# Nanobody design against a VapC family toxin

The target is a type II toxin-antitoxin system VapC family toxin from Acidobacteriota.

Target sequence: MAAIDTNVLVRLVTRDDAAQAEKADVFVTKHQPVLVTQLSVLELVWVLMSSYGMGKAKVIQVVRALLEMAELDLERPALLEAALETWEGAKADFADCFILETVKAASETPLGAFDATLAKLEGCKRL

Starting nanobody, numbered sequentially along the chain: QVQLQESGGGLVQAGGSLRLSCAASGRTSGLKNLGWFRQAPGKEREFVAAVLLPFDTPYNADSVKGRFTISRDNAKNTVSLQMNSLKPEDTAVYYCAAPRSLSFSVGSIDYWGQGTQVTVSS

Computed backbone of the complex, before any changes:
Amino acid sequence: MAAIDTNVLVRLVTRDDAAQAEKADVFVTKHQPVLVTQLSVLELVWVLMSSYGMGKAKVIQVVRALLEMAELDLERPALLEAALETWEGAKADFADCFILETVKAASETPLGAFDATLAKLEGCKRL
Amino acid sequence: QVQLQESGGGLVQAGGSLRLSCAASGRTSGLKNLGWFRQAPGKEREFVAAVLLPFDTPYNADSVKGRFTISRDNAKNTVSLQMNSLKPEDTAVYYCAAPRSLSFSVGSIDYWGQGTQVTVSS
Repeated sequence: MAAIDTNVLVRLVTRDDAAQAEKADVFVTKHQPVLVTQLSVLELVWVLMSSYGMGKAKVIQVVRALLEMAELDLERPALLEAALETWEGAKADFADCFILETVKAASETPLGAFDATLAKLEGCKRL
Repeated sequence: QVQLQESGGGLVQAGGSLRLSCAASGRTSGLKNLGWFRQAPGKEREFVAAVLLPFDTPYNADSVKGRFTISRDNAKNTVSLQMNSLKPEDTAVYYCAAPRSLSFSVGSIDYWGQGTQVTVSS
């Protein structure tokens, strides 16, 4: 099984470099399903929001579309779905929601948090 | 099978605008890309614009960036190409195209429309 990094994933999604997007398409098609790690998804979300100015709703739509693509094998998809659901309803950023859902999946709540927006979420304890 | 039907071609003066539409019908579930190529007389078909359907991502060839805008209507399985600031070099037959894969190169296209003529006069 092959894998792709965040930059390849960005080209696939944004198509902002046509030549690199084509190379990504060919690689993913040939080696499907290709692994996409949790870290690459986390970095993708940050890049789409900070570098591409995508709104939260659009980024959630993109990640859900990635989860449905047979060409891609996203690591721990149930955890990712849970993080998206939590993030959709929260003011905390995606990374915080992902950390929280990771802690919940390990049965290690509460997650201690200084930040007020994260601390309001179920499973957190404000410090 | 997928059938692609173009509409909206015609004659326009330089600097003008046209809007092309392509409707996809048949077994359209599973299409990954839908978009446009063009072919000027004596030239090879070249990529113009497409929408990557899973992410609803429009993208364009460099030669038309800023002038052409592709958009999608998911409810109708339709893509439209708004062509502004048209130049005589945009004169071509415009083909709607769809691959079965993510790739949107000429060799990867599985379904072609019949084409619609766009003519831009000086």

All structures and binding effects here are computational predictions, with no experimental measurements behind them.

## CDR3 and the target's Asp25 helix

The mutant bearing L52S+S103P is predicted to far outperform the starting sequence. In CDR3, Ser103 hydrogen-bonds to target Glu22, whereas proline rests against Asp25, Val26 and Thr29 on a target helix. In CDR2, shortening Leu52 to serine gives up most of its contact with target Arg15, while binder Phe55 now reaches target Leu12. Proline's rigid, nonpolar ring plausibly suits the helix surface, though either replacement could contribute. This mutant becomes the parent sequence.

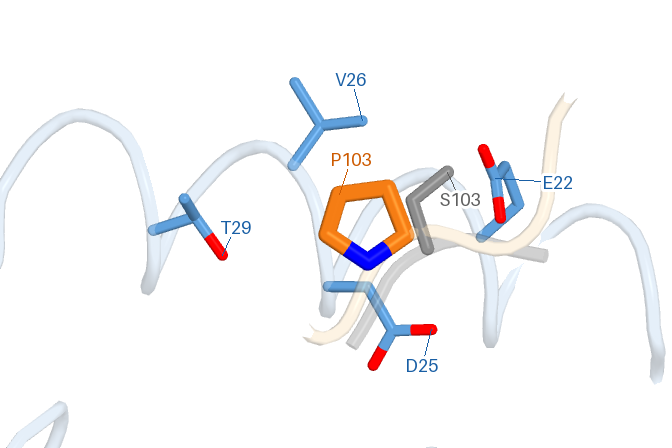
S103P beside target Glu22, Asp25, Val26 and Thr29, with the old side chain gray, the new one orange and target residues blue. Dashes in these pictures mark polar contacts in a single prediction; the text goes by what most predictions agree on, which may be fewer bonds.

In a word, the prediction for P103A+S105G is worse, and by a wide margin. Alanine keeps the contact with target Asp25 but falls short of Val26 and Thr29. Glycine cannot make Ser105's hydrogen bond to target Glu22, and the bond from binder Phe104's backbone to Glu22 also disappears. Binder Leu102 gains target Val28, but this apparently cannot make up for a smaller, probably floppier CDR3.

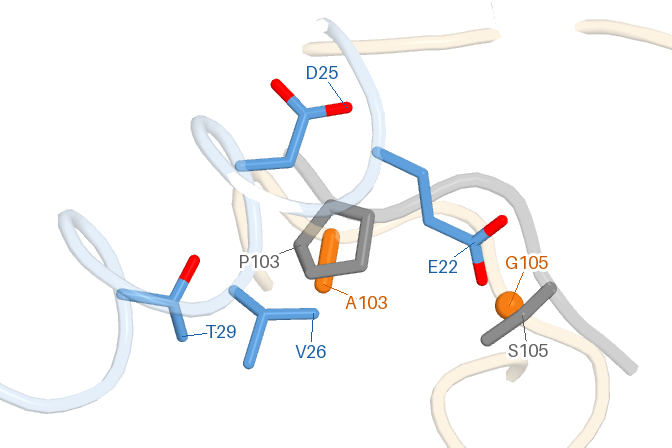
P103A+S105G with target Glu22, Asp25, Val26 and Thr29.

## CDR2 and CDR3 around target Arg15 and Met69

The predicted binding outlook for T57H+F104N is strongly negative. In the parent sequence, CDR2's Thr57 hydrogen-bonds to the backbone of target Val13 and lies against Thr14 and Arg15, while CDR3's Phe104 bonds to target Glu22 through its backbone. The mutant has no reliable docked position, so its contacts are unknown. Histidine may be too bulky to reproduce threonine's close hydrogen bond.

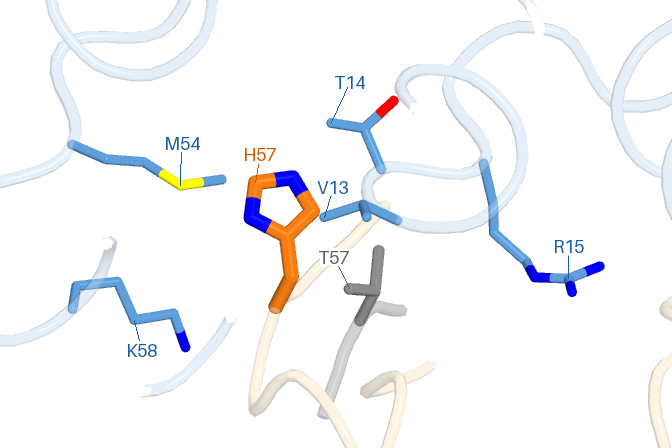
T57H with target Val13, Thr14, Arg15, Met54 and Lys58.

Modelling D56E+T57H+L102Y suggests much poorer binding than the parent sequence. Asp56 in CDR2 only grazes target Lys58, but Thr57 supplies the bond to the target backbone, and CDR3's Leu102 nestles against target Asp25, Met69 and Glu71. All three side chains grow, which could crowd the interface, although the complex is too uncertain to show this.

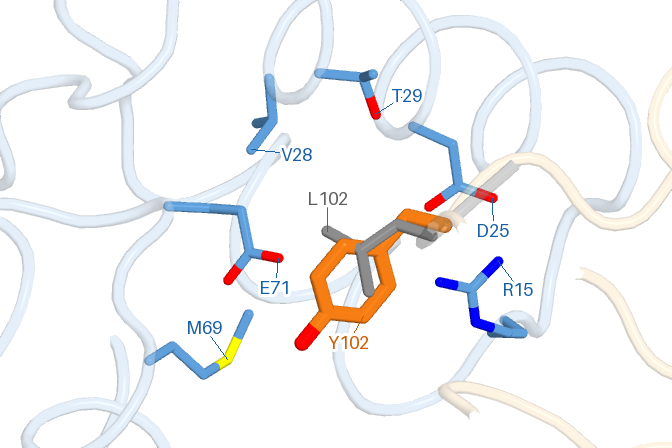
L102Y with target Arg15, Asp25, Val28, Thr29, Met69 and Glu71.

With L102E+S105N in CDR3, the binder is expected to hold the target far less strongly. No dependable arrangement of the two proteins emerges. Glutamate would put a negative charge where leucine lies by the target's acidic Asp25 and Glu71, so repulsion is a plausible cost. Asparagine also changes the reach of the group that bonds to target Glu22.

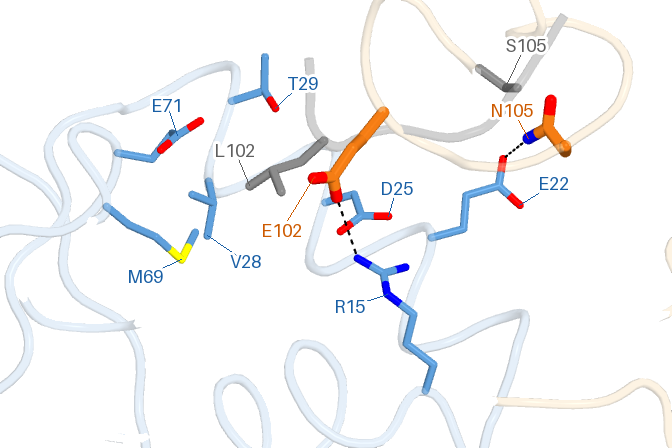
L102E+S105N with target Arg15, Glu22, Asp25, Val28, Thr29, Met69 and Glu71.

The CDR2 mutant bearing F55L+D56Y+P58Y is predicted to fall far short of the parent sequence. Phe55 fills a hydrophobic patch formed by target Leu12, Val13, Val62, Ala65, Leu66 and Met69, and its backbone bonds to target Lys58. Leucine may cover too little of this patch. Binder Asp56 and Pro58 make little or no contact, but tyrosines there could reshape the loop. The mutant's placement is unresolved, leaving both explanations open.

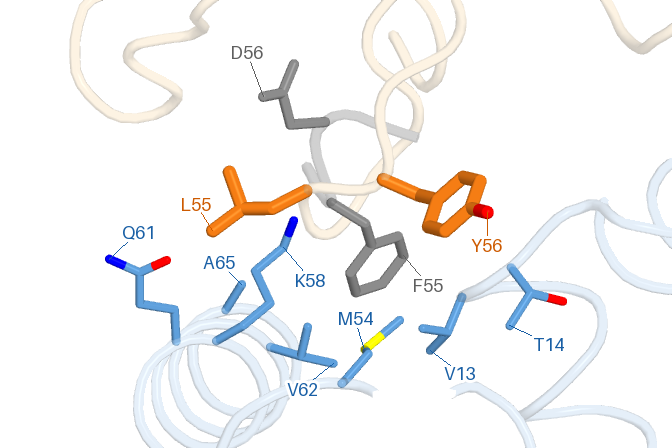
F55L+D56Y with target Val13, Thr14, Met54, Lys58, Gln61, Val62 and Ala65.

For L102I+F104Y, the one-word forecast is worse, again by a large amount. Both CDR3 replacements look conservative, yet the binder no longer settles convincingly on the target. Isoleucine branches closer to the backbone than leucine and may fit poorly beside target Met69. Tyrosine adds a hydroxyl at a position that bonds to target Glu22 through its backbone, so the parent's contacts suggest no obvious effect for it.

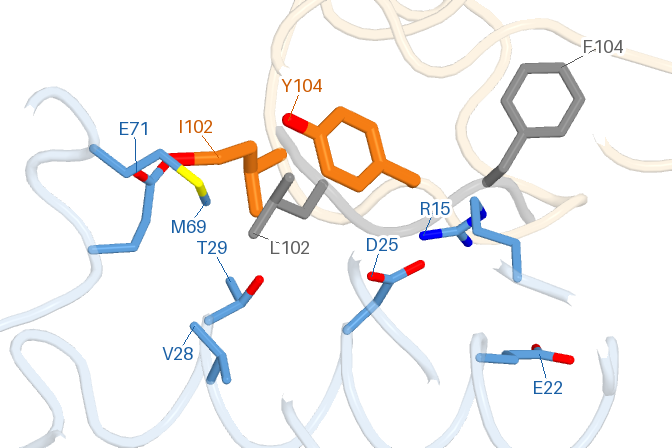
L102I+F104Y with target Arg15, Glu22, Asp25, Val28, Thr29, Met69 and Glu71.

D56E+Y59S+L102Y has a sharply negative computed outlook for binding. Serine removes the CDR2 aromatic ring that lies against target Arg15, tyrosine enlarges the CDR3 side chain by target Met69, and glutamate lengthens the one near target Lys58. No trustworthy complex results. Thr57 is intact here, so the earlier mutant sharing D56E+L102Y may have suffered from more than its histidine.

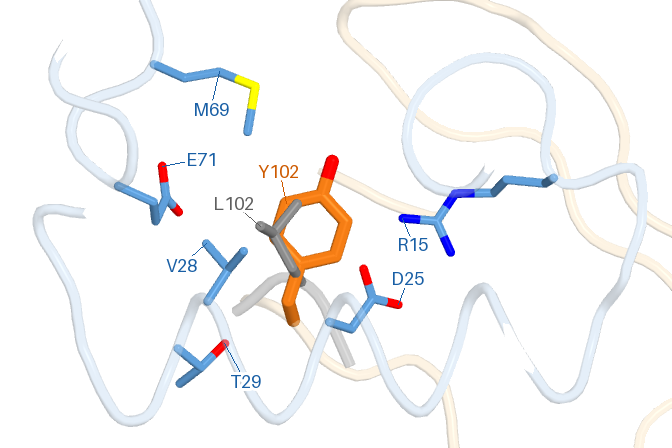
L102Y among target Arg15, Asp25, Val28, Thr29, Met69 and Glu71.

## CDR2 along target Leu12 to Arg15

Calculations on S52R+F55I point to much weaker binding, with no well-defined docking. Ser52 only brushes target Arg15, and arginine would bring a long, like-charged side chain next to it. Isoleucine, like leucine before it, lacks the broad ring that Phe55 spreads over the target's hydrophobic patch. Either change could account for the loss.

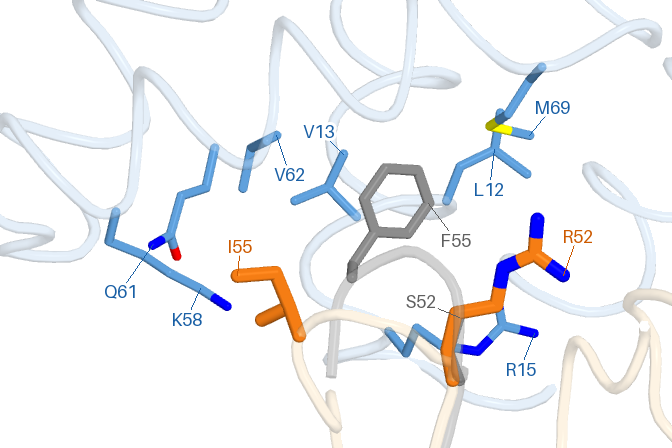
S52R+F55I overlaid on the parent's pose, with target Leu12, Val13, Arg15, Lys58, Gln61, Val62 and Met69.

If the binder carries K32Q+D56E+T57E, it is predicted to bind much less strongly. CDR1's Lys32 forms a salt bridge with target Glu71, which neutral glutamine cannot retain. In CDR2, glutamates might seem suited to target Lys58 and Arg15, but glutamate cannot donate a side-chain hydrogen bond to the Val13 backbone as threonine can. The modelled complex is too doubtful to separate these effects.

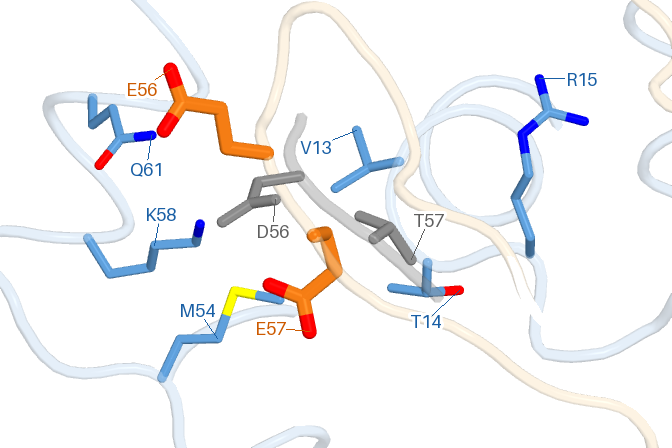
D56E+T57E with target Val13, Thr14, Arg15, Met54, Lys58 and Gln61.

The mutant bearing S52E+Y59W greatly underperforms the parent sequence in the predictions. Both CDR2 positions adjoin target Arg15, where glutamate could in principle pair with the charge and tryptophan could stack against it. Instead, the binder finds no clear position. Since mutants with either charge at 52 fare badly, limited room may matter more than charge, although neither replacement is tested alone.

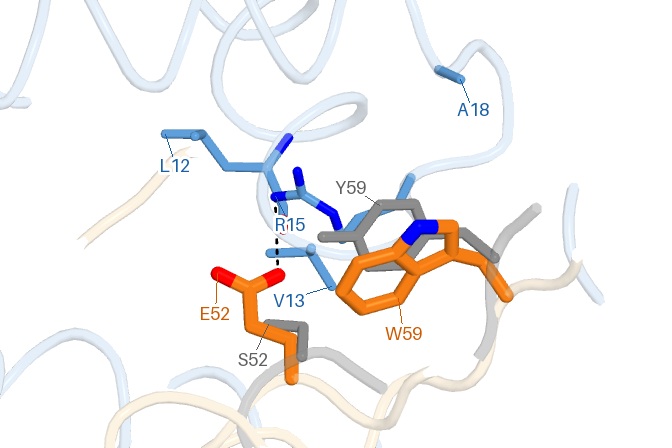
S52E+Y59W with target Leu12, Val13, Arg15 and Ala18.

## Side chains facing target Glu22, Asp25 and Arg15

Summed up briefly, the prediction for P103D+F104Q is much worse. Aspartate barely reaches target Asp25 and Val26 and loses Thr29, while Gln104 has no lasting contact. Elsewhere in CDR3, Leu102 loses target Glu71 and Ser105 loses its bond to Glu22. Swapping proline's ring for a negative charge near an acidic surface probably helps to loosen the loop.

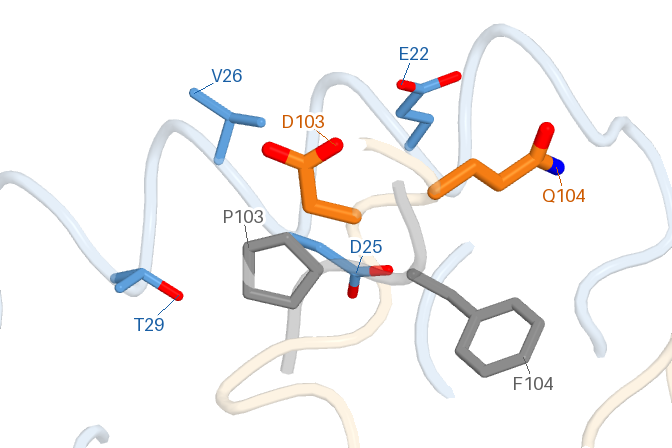
P103D+F104Q with target Glu22, Asp25, Val26 and Thr29.

The modelled binding outlook for D56N+Y59A in CDR2 is decidedly poor. Asn56 still skims target Lys58, and Ala59 still touches target Arg15. Binder Thr57 trades contact with Arg15 for Val13, and binder Lys65 gains a hydrogen bond to the backbone of target Asp16. These shifts do not readily explain so large a drop, though losing the tyrosine ring or the charge near Lys58 may contribute.

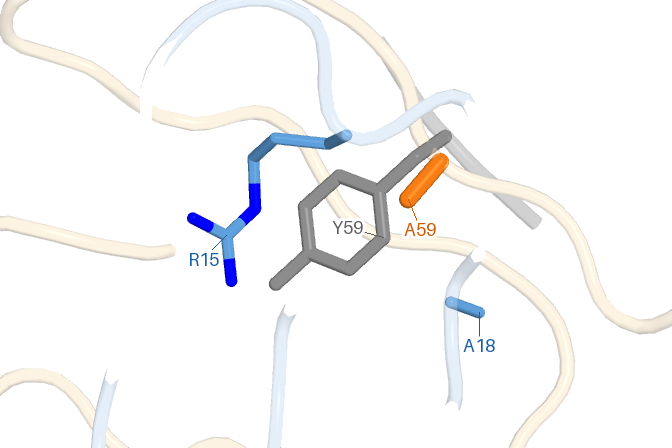
Y59A with target Arg15 and Ala18.

Modelling L102V+S105T indicates far poorer binding to the target. The shorter valine keeps target Asp25 and Glu71 but no longer reaches Met69. Threonine touches target Glu22 without serine's hydrogen bond, and the bond from binder Phe104's backbone goes too. Together with the earlier mutants at 102, this suggests that leucine's particular length and shape suit the site. The parent sequence is still L52S+S103P.

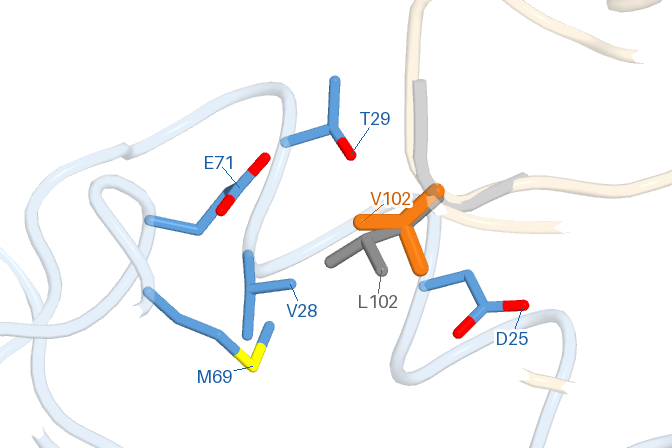
L102V with target Asp25, Val28, Thr29, Met69 and Glu71.

## The interface rim and target Glu71

Given P54I+V106P, the binder is expected to bind more strongly than the parent sequence. In CDR2, Pro54 makes only a glancing contact with target Ala65, whereas isoleucine leans on target Met69, a natural hydrophobic partner. Position 106 in CDR3 has no regular target contact before or after, so any benefit from proline is probably indirect, perhaps through stiffening the loop. Both replacements enter the parent sequence.

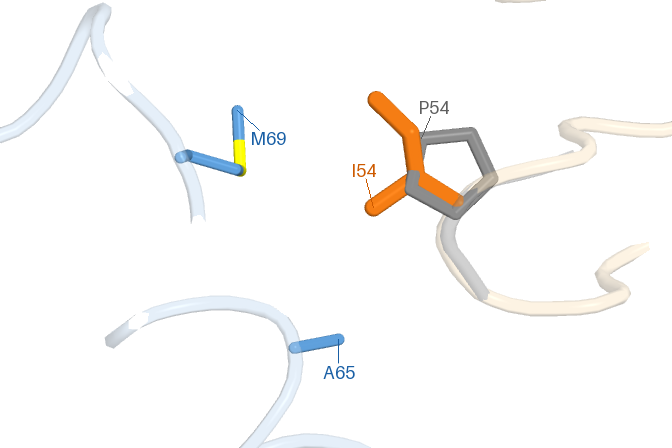
P54I with target Ala65 and Met69.

The mutant bearing I109V+D110S is predicted to do far worse than this new parent sequence, and its docking is uncertain. Neither CDR3 residue consistently touches the target in the parent, so contacts do not explain the result. Ile109 and Asp110 may instead support the shape of the loop.

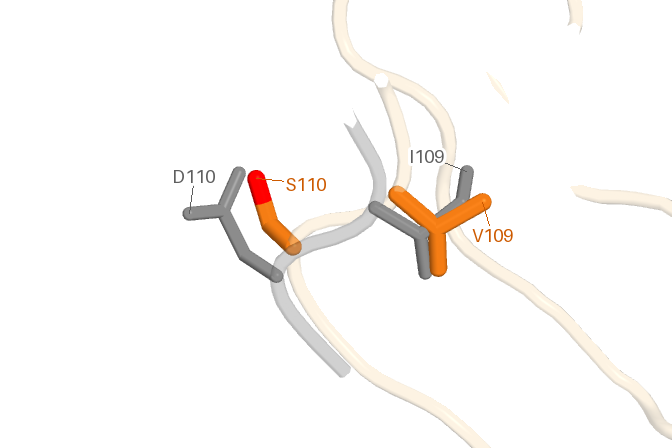
I109V+D110S overlaid on the parent's pose, with no target residue near enough to draw.

In a word, the prediction for K32R+I54P+R100Y is better. Arginine preserves the CDR1 salt bridge with target Glu71, and the restored Pro54 now contacts target Met69, as isoleucine did. In CDR3, Tyr100 lightly touches Glu71, where Arg100 had no stable contact. Binder Leu102 gains target Val28 and Pro103 settles against Thr29, while the hydrogen bonds from Phe104 and Ser105 to target Glu22 vanish. Closer nonpolar packing may outweigh those bonds, but no single replacement can be credited. All three are carried forward.

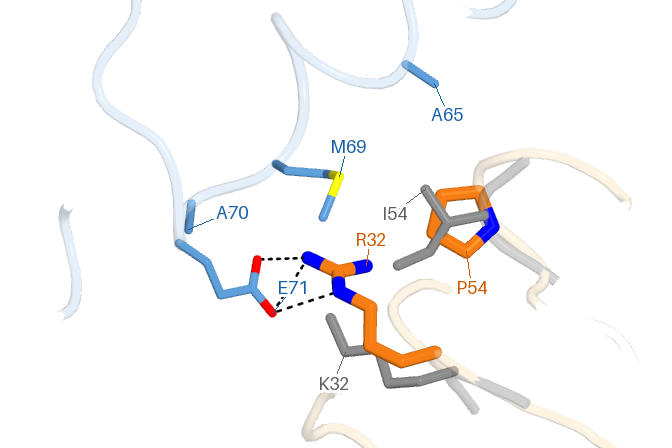
K32R+I54P with target Ala65, Met69, Ala70 and Glu71.

The predicted outlook for R32S+S52R is strongly negative against the updated parent sequence. Serine at 32 cannot form the salt bridge to target Glu71, and arginine at 52 puts bulk and positive charge where serine just brushes target Leu12 and Arg15. The binder cannot be placed with any assurance, so the share of each change is unknown.

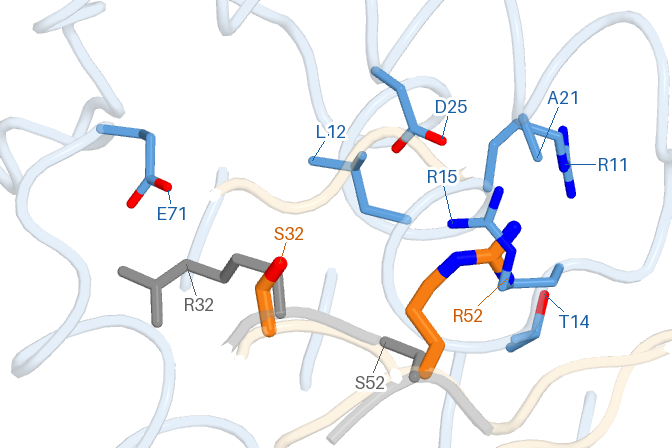
R32S+S52R overlaid on the parent's pose, with target Arg11, Leu12, Thr14, Arg15, Ala21, Asp25 and Glu71.

## What the target favors

The best design overall differs from the start by K32R+L52S+R100Y+S103P+V106P. It is predicted to bind far better than the starting nanobody, with a confidently modelled interface.

Final sequence: QVQLQESGGGLVQAGGSLRLSCAASGRTSGLRNLGWFRQAPGKEREFVAAVSLPFDTPYNADSVKGRFTISRDNAKNTVSLQMNSLKPEDTAVYYCAAPYSLPFSPGSIDYWGQGTQVTVSS

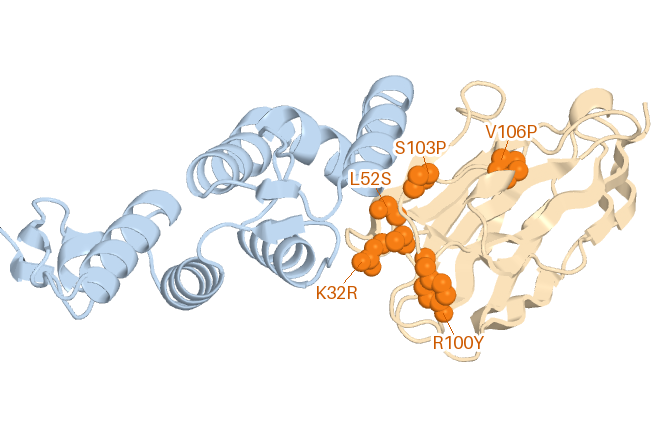
The final complex, with the target pale blue, the binder pale orange and side chains that differ from the start as orange spheres.

The predictions favor a largely nonpolar interface. In CDR2, aromatic Phe55 covers the target's hydrophobic patch, with proline or isoleucine at 54 beside target Met69. In CDR3, Leu102 spans target Asp25, Val28, Met69 and Glu71, and Pro103 sits against the Asp25 helix. Around these, the favored pattern is a positive side chain at 32 for target Glu71, a small hydroxyl-bearing Thr57 for the target Val13 backbone, and Tyr59 with a small residue at 52 beside target Arg15. Tyr100 and Pro106 accompany gains without making firm contacts, and hydrogen bonds to target Glu22 appear dispensable.

The predictions disfavor acidic residues at binder positions 102 and 103, long charged ones at 52, larger ones at 57, and loss of the charge at 32 or the rings at 55 and 59. Mutants altering Asp56, Phe104, Ser105 or the Ile109 and Asp110 pair also fare badly, as do those with close relatives of leucine at 102. Because every mutant combines replacements, these preferences for individual positions remain inferences.